# Nanobody mutations against a peptidase A2 domain-containing protein

The target was a peptidase A2 domain-containing protein from a marine sediment metagenome.

Target sequence: MKFPYLTLPSITPLGKTIIDKVPILKIEFKEFYLNCMIDTGAHVSMMPAEFGVAIGLNIKRGEPLLITGIDNIAIPSYIHKVEFYVGKILCKIEVAFSEKFKFPYGLLGRRDFFDMFKIHFYQSEGFFELETY

Starting nanobody sequence: QVQLVESGGGLVQAGGSLRLSCAASGATDSLNAMTWFRQAPGKEREFVAAVELISGTTTYLPSVKGRFTISRDNAKNTVYLQMSSLKPEDTAVYYCGGLKVPSPKVYTYADYWGQGTQVTVSS

Backbone model:
Amino acid sequence: MKFPYLTLPSITPLGKTIIDKVPILKIEFKEFYLNCMIDTGAHVSMMPAEFGVAIGLNIKRGEPLLITGIDNIAIPSYIHKVEFYVGKILCKIEVAFSEKFKFPYGLLGRRDFFDMFKIHFYQSEGFFELETY
Amino acid sequence: QVQLVESGGGLVQAGGSLRLSCAASGATDSLNAMTWFRQAPGKEREFVAAVELISGTTTYLPSVKGRFTISRDNAKNTVYLQMSSLKPEDTAVYYCGGLKVPSPKVYTYADYWGQGTQVTVSS
Repeated sequence: MKFPYLTLPSITPLGKTIIDKVPILKIEFKEFYLNCMIDTGAHVSMMPAEFGVAIGLNIKRGEPLLITGIDNIAIPSYIHKVEFYVGKILCKIEVAFSEKFKFPYGLLGRRDFFDMFKIHFYQSEGFFELETY
Repeated sequence: QVQLVESGGGLVQAGGSLRLSCAASGATDSLNAMTWFRQAPGKEREFVAAVELISGTTTYLPSVKGRFTISRDNAKNTVYLQMSSLKPEDTAVYYCGGLKVPSPKVYTYADYWGQGTQVTVSS
């Protein structure tokens, strides 16, 4: 399965607009889609708590997990097992949901998701590929 | 919180064109999509168009598809509705909407609303 890189504008500290190439995968739930960044730097996948509520989860009933980023700022999260589709493929992974994660996208980390797909990055050509094992 | 401000409404003759703008401010990093809805006198508010801010994917009300184009500028905090081949039935107050996650398969509401801008199409 072949997917395009997205080009997203970013603003540098000096106010200059730059264009970032990002491997964004749109994943499918029953009534919703979620755009997710494929993030080899993340151990556990992460999603906004508001999305978890929208798909019917009681967020705080998940297993608590404190996630620390590069800046050593810890964010509280709750682990839930979720199901979604990538194309026709049903994926079942554990995801950390956080009220402090305020971006309009999720992160697909190494746990579970990277065991399901070989991920081929062709950034200079503008696409990435997912291949099942 | 997100604030949305529409502009560009006005009076135009049938067959004419008009471009609406919607500027978003505040906690805009949480926005997933921006939308246009409209409400004609005596009618319920109806979906017109949406754009996903990350993917650029667009969705249109069937009756405006091919006549209206939703787009965003490079700064991604402003979206536009280019309206062409306008008809009297397009007369309405046009509302900009902002959506957090998730991306719904069907657009029926928004999390944030602007105050609206009047579009009047005369025959």

All structures and binding effects described here are computational predictions that experiments would have to confirm.

## Candidate 1

Changing binder Asn32 to Trp, Lys100 to Thr, Pro102 to Ile and Lys105 to Ala made the modelled interaction much weaker. No reliable pose emerged. Lys100 and Lys105 had formed salt bridges with target Glu50 and Glu28, respectively, so losing both positive charges was a plausible cause, although the other mutations may have contributed.

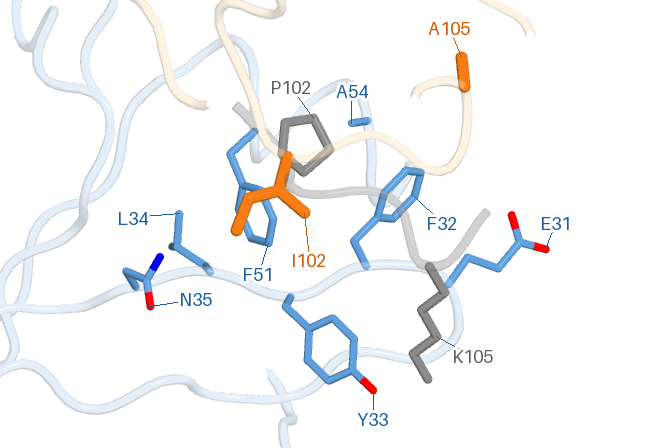
Lys105 to Ala and Pro102 to Ile are overlaid on the earlier pose near target Glu31, Phe32 and Phe51, with old side chains gray, new ones orange and target residues blue. Here and below, any dashes link polar atoms that lie close in one sampled model; the discussion ignores those that don't recur across predictions.

## Candidate 2

With binder Ser30 to Trp, Ser55 to Pro, Val101 to Thr and Pro102 to Tyr, the modelled interaction became stronger, and this candidate replaced the starting design as the incumbent. Ser30 had only grazed the target, whereas Trp30 lay against target Leu8, Pro9, Pro104 and Tyr105. Tyr102 kept the proline's contacts with target Phe32, Phe51 and Ala54 and also reached Glu50. Thr101 traded packing against target Leu34, Pro48 and Phe51 for a hydrogen bond to Glu50, while Pro55 made no lasting contact. Covering nonpolar surface with aromatic rings probably helped, though no mutation was tested alone.

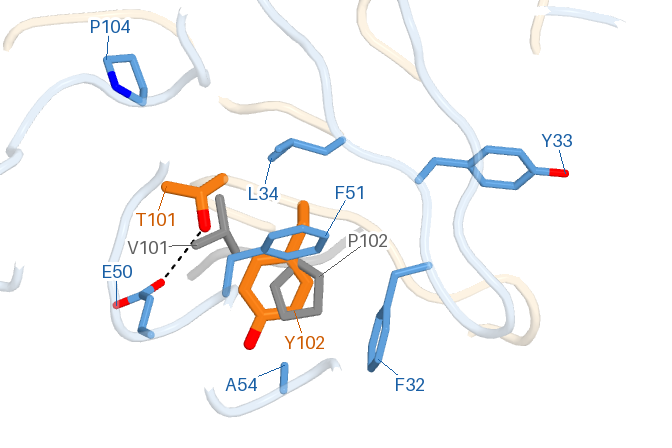
Pro102 to Tyr and Val101 to Thr are shown with target Phe32, Glu50, Phe51 and Ala54.

## Candidate 3

Binder Thr28 to Ile, Ile54 to Leu, Thr57 to Val and Tyr109 to Leu together weakened the modelled interaction greatly. Ile54 had rested against target Leu6, while the other three had made only marginal contact. These sparse contacts did not explain why the binder could no longer be placed reliably.

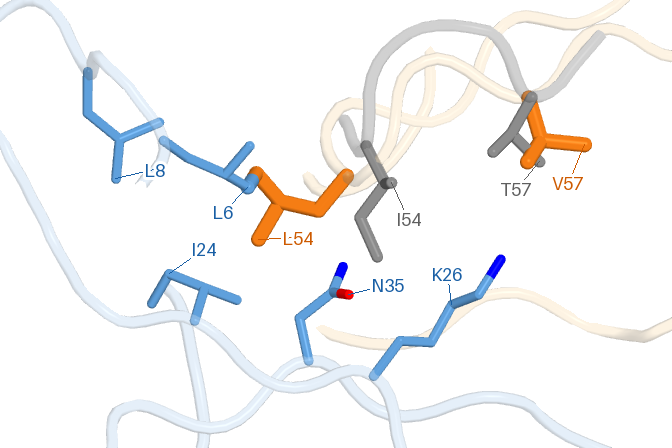
Ile54 to Leu and Thr57 to Val appear near target Leu6, Leu8 and Lys26.

## Candidate 4

Pairing binder Glu52 to Ile with Tyr102 to Trp gave a far weaker modelled interaction and an uncertain pose. Isoleucine could not maintain the salt bridge from Glu52 to target Lys26. Tryptophan may also have been too bulky for the site around target Phe32, Phe51 and Ala54.

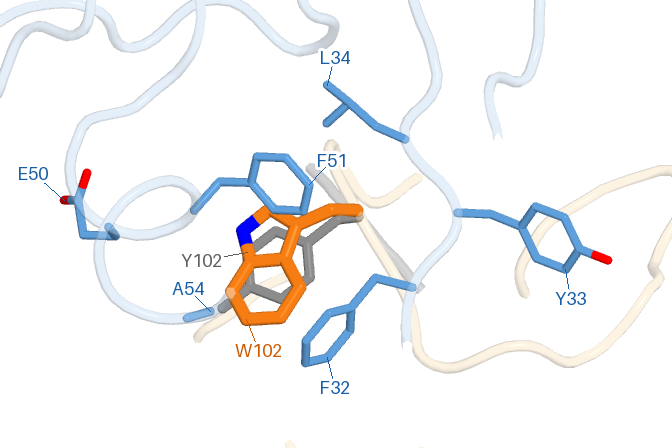
Tyr102 to Trp is shown beside target Phe32, Phe51 and Ala54.

## Candidate 5

This candidate combined binder Asp29 to Glu, Asn32 to Gln, Leu53 to Tyr and Ile54 to Lys. The modelled interaction weakened sharply, leaving no dependable pose. The longer glutamine may have disrupted the hydrogen bond from Asn32 to target Asn35. Leu53 and Ile54 had both contacted target Leu6, a nonpolar partner likely ill suited to a charged lysine.

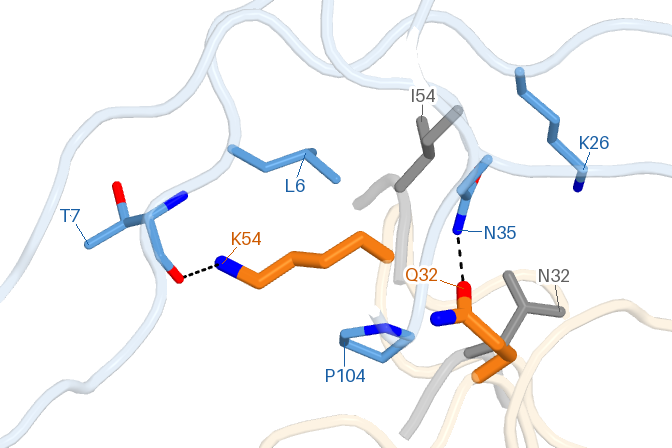
Ile54 to Lys and Asn32 to Gln are drawn with target Leu6, Lys26 and Asn35.

## Candidate 6

After binder Asn32 to Lys and Leu53 to Glu, the modelled interaction was much weaker and its geometry unresolved. Asn32 had hydrogen-bonded to target Asn35, and Leu53 had covered target Leu6 and Leu8. Burying a charge without a partner is costly, which could have counted against either mutation.

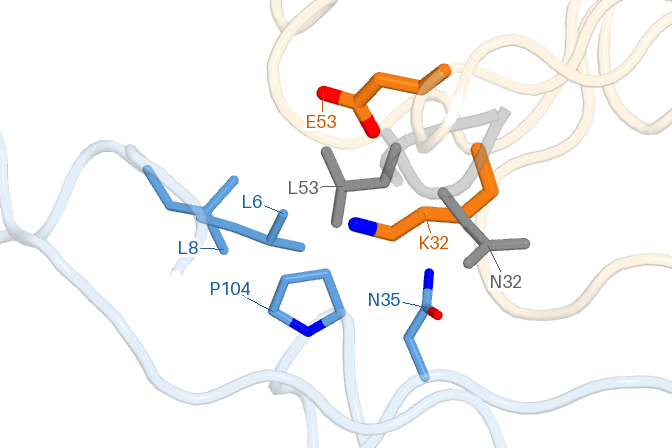
Asn32 to Lys and Leu53 to Glu appear with target Leu6, Leu8 and Asn35.

## Candidate 7

Mutating binder Thr28 to Val, Ser103 to Asp and Lys105 to Arg left the modelled interaction far weaker, without a trustworthy pose. Lys105 had paired with target Glu28 and hydrogen-bonded to the backbone of target Phe29 and Lys30. Arginine retained the charge, but its broader tip may not have fitted that arrangement. Asp103 could also have been repelled by nearby acidic target residues.

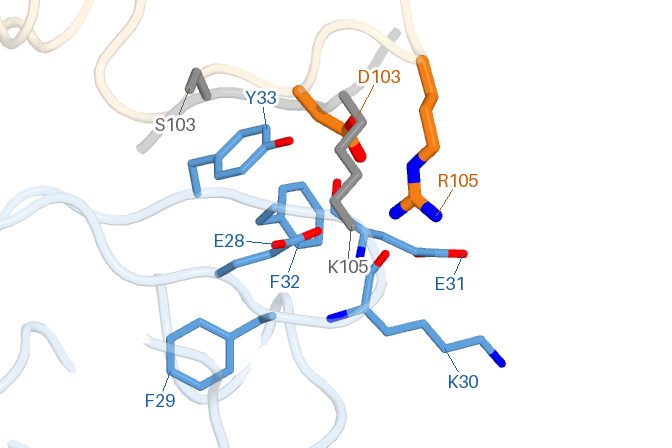
Lys105 to Arg and Ser103 to Asp are overlaid on the earlier pose beside target Glu28 through Tyr33.

## Candidate 8

Binder Ala27 to Gly, Trp30 to Phe, Thr57 to Trp and Pro104 to Val left the modelled interaction essentially unchanged, so the incumbent stayed. Phe30 kept the contacts with target Leu8, Pro104 and Tyr105 but lost Pro9, while Trp57 gained packing against target Lys26 and Tyr33. Val104 still met target Phe32, and position 27 still lacked steady contact. The gains and losses may have cancelled.

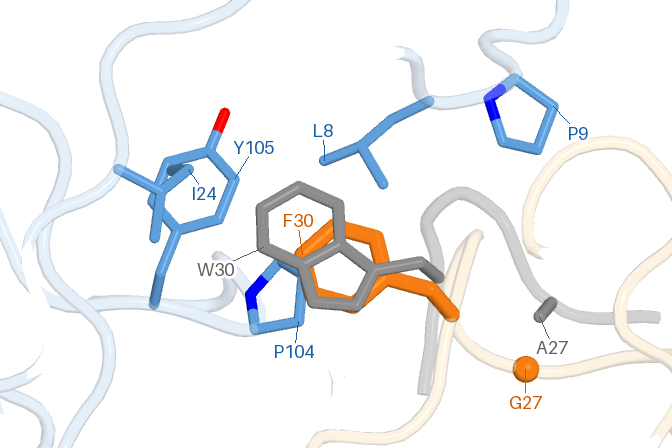
Trp30 to Phe and Ala27 to Gly are shown with target Leu8, Pro9, Pro104 and Tyr105.

## Candidate 9

Introducing binder Leu53 to Lys, Tyr102 to Phe, Pro104 to Leu and Tyr109 to Asp weakened the modelled interaction severely. The new contacts could not be determined. Placing a charge where Leu53 had met target Leu6 and Leu8 was one possible cause, but the other three mutations all altered residues near target Phe32.

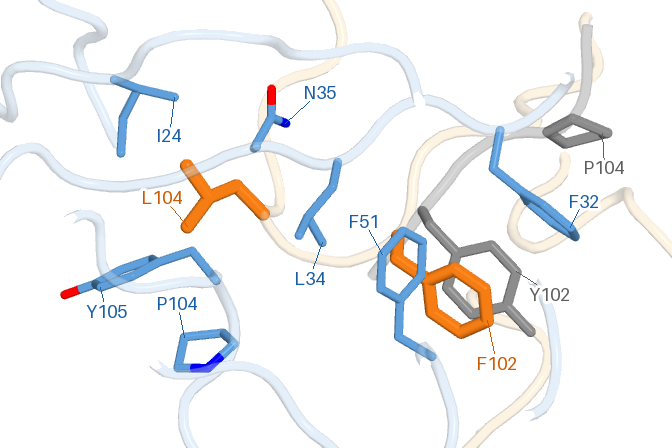
Tyr102 to Phe and binder Pro104 to Leu appear near target Phe32, Leu34 and Phe51.

## Candidate 10

Binder Thr57 to Val and Ser103 to Ile made the modelled interaction much stronger, and both were carried forward. Val57 only brushed target Lys26, as threonine had, and Ile103 preserved the backbone-to-backbone hydrogen bond with target Tyr33. Elsewhere, binder Asn32 gained a hydrogen bond to the backbone of target Pro104. These modest changes did not fully explain the gain. Isoleucine favors an extended backbone, so it may have steadied the pairing with the target strand.

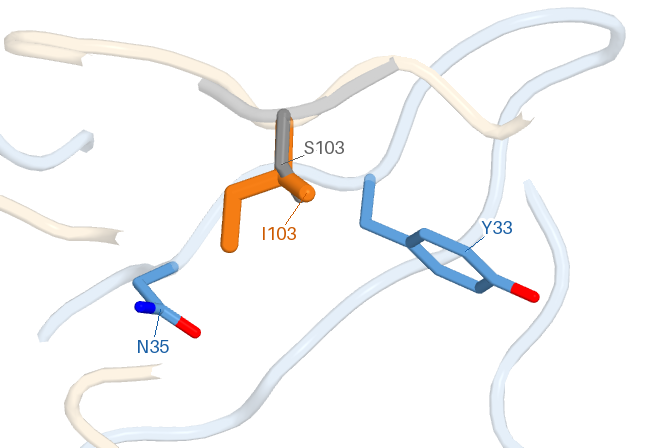
Ser103 to Ile is drawn beside target Tyr33 and Asn35.

## Candidate 11

With binder Asp29 to Ser and Thr101 to Lys, the modelled interaction was weaker than the new incumbent's. Lys101 kept the contact with target Pro48 and replaced the hydrogen bond to target Glu50 with a salt bridge, while Ser29 scarcely reached target Pro9. The ion pair may not have repaid the cost of stripping water from lysine at this largely nonpolar site.

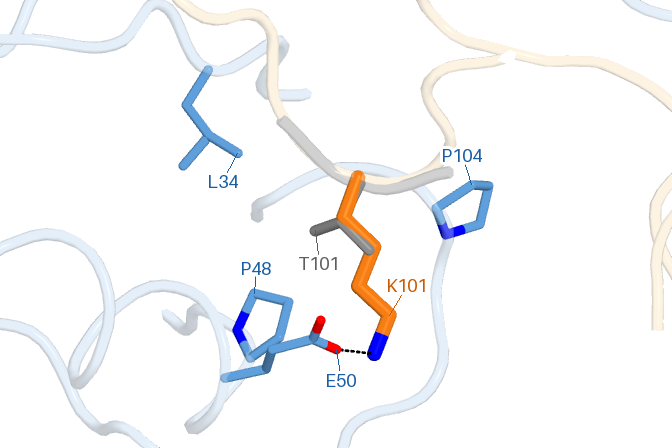
Thr101 to Lys is shown among target Leu34, Pro48, Glu50 and Pro104.

## Candidate 12

The combination of binder Asn32 to Asp, Leu53 to Ile and Tyr102 to Trp produced a much weaker modelled interaction with no settled pose. Asn32 had hydrogen-bonded to target Asn35 and the backbone of target Pro104, and aspartate lacks its amide donor. Trp102 again accompanied a large loss, consistent with crowding near target Phe32 and Phe51, though it was never isolated.

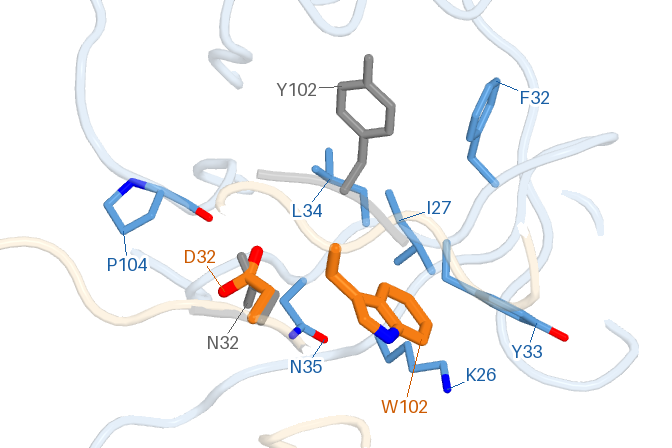
Tyr102 to Trp and Asn32 to Asp are overlaid on the earlier pose near target Phe32, Asn35 and Pro104.

## Candidate 13

Binder Tyr102 to His, Ile103 to Val, Pro104 to Ile and Tyr109 to Glu were applied together. The modelled interaction became far weaker, and the binder's placement was doubtful. Tyr102 and binder Pro104 had both rested on target Phe32. A smaller, more polar ring and the loss of proline's rigidity may have loosened that packing.

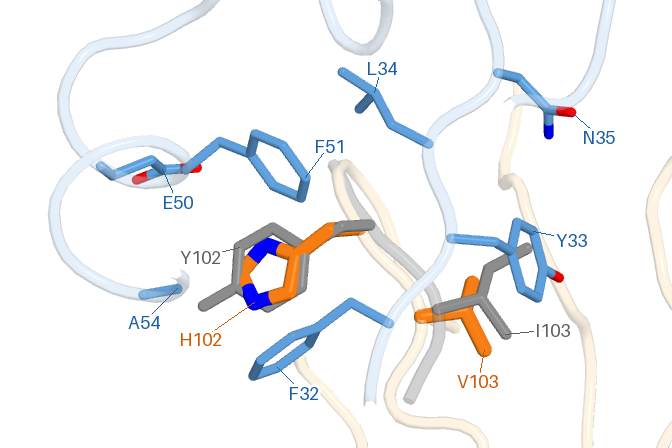
Tyr102 to His and Ile103 to Val appear with target Phe32, Tyr33 and Phe51.

## Candidate 14

Changing binder Thr101 to Ser and Pro104 to Tyr greatly weakened the modelled interaction. Ser101 retained the hydrogen bond to target Glu50 but, lacking threonine's methyl group, lost contact with target Pro48. Tyr104 still lay against target Phe32. Reduced packing and a more flexible loop could both have contributed.

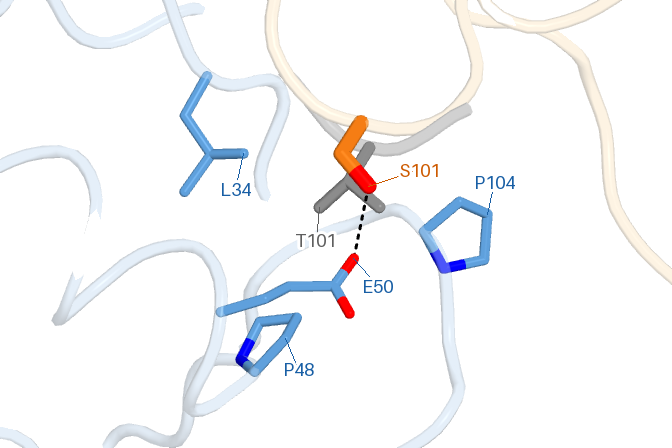
Thr101 to Ser is drawn near target Pro48 and Glu50.

## Candidate 15

Binder Asp29 to Leu, Thr101 to Leu and Val106 to Thr strengthened the modelled interaction, and all three were kept. Asp29 had lacked a steady partner, whereas Leu29 nestled against target Pro9, Ile11, Phe103 and Pro104. Leu101 gave up the hydrogen bond to target Glu50 but contacted target Leu34, Pro48, Glu50, Phe51 and Pro104, while binder Lys100 regained its salt bridge to Glu50. Position 106 still made no stable contact. Wider burial of nonpolar surface was the likely benefit, although the mutations' shares could not be separated.

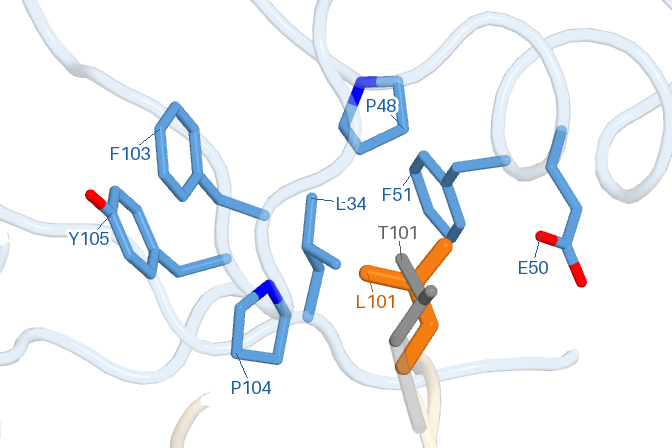
Thr101 to Leu is shown among target Leu34, Pro48, Glu50, Phe51 and Pro104.

## What the target wants from a binder

Candidate 15 was the best overall, with a modelled interaction far stronger than the starting design's. It carried Leu29, Trp30, Pro55, Val57, Leu101, Tyr102, Ile103 and Thr106.

Final nanobody sequence: QVQLVESGGGLVQAGGSLRLSCAASGATLWLNAMTWFRQAPGKEREFVAAVELIPGVTTYLPSVKGRFTISRDNAKNTVYLQMSSLKPEDTAVYYCGGLKLYIPKTYTYADYWGQGTQVTVSS

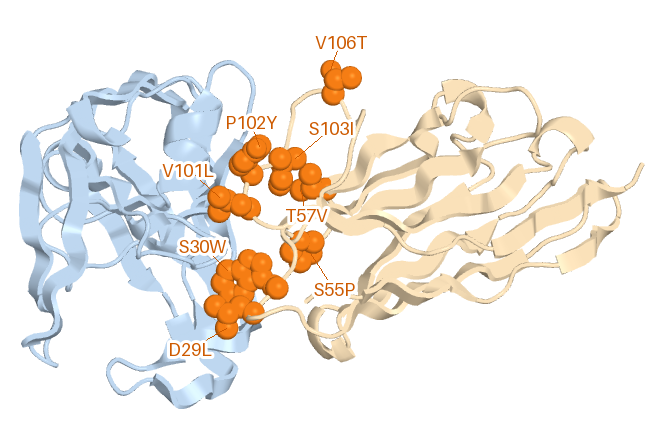
The final complex is shown with the target pale blue, the binder pale orange and side chains that differ from the start as orange spheres.

The predictions favored nonpolar coverage of two target patches. Binder Leu29, Leu53 and an aromatic residue at 30 covered the surface around target Leu6, Leu8, Pro9 and Pro104. Binder Leu101, Tyr102 and Pro104 covered that around target Phe32, Leu34 and Phe51, while Ile103 paired its backbone with target Tyr33. The favored polar anchors were a neutral amide at binder position 32 and salt bridges from binder Glu52, Lys100 and Lys105 to target Lys26, Glu50 and Glu28, respectively.

The predictions disfavored candidates with charges at binder positions 32 or 53, lysine or serine at 101, tryptophan at 102, or replacements for the salt-bridging residues. Because mutations always came in groups, each of these preferences remained an inference.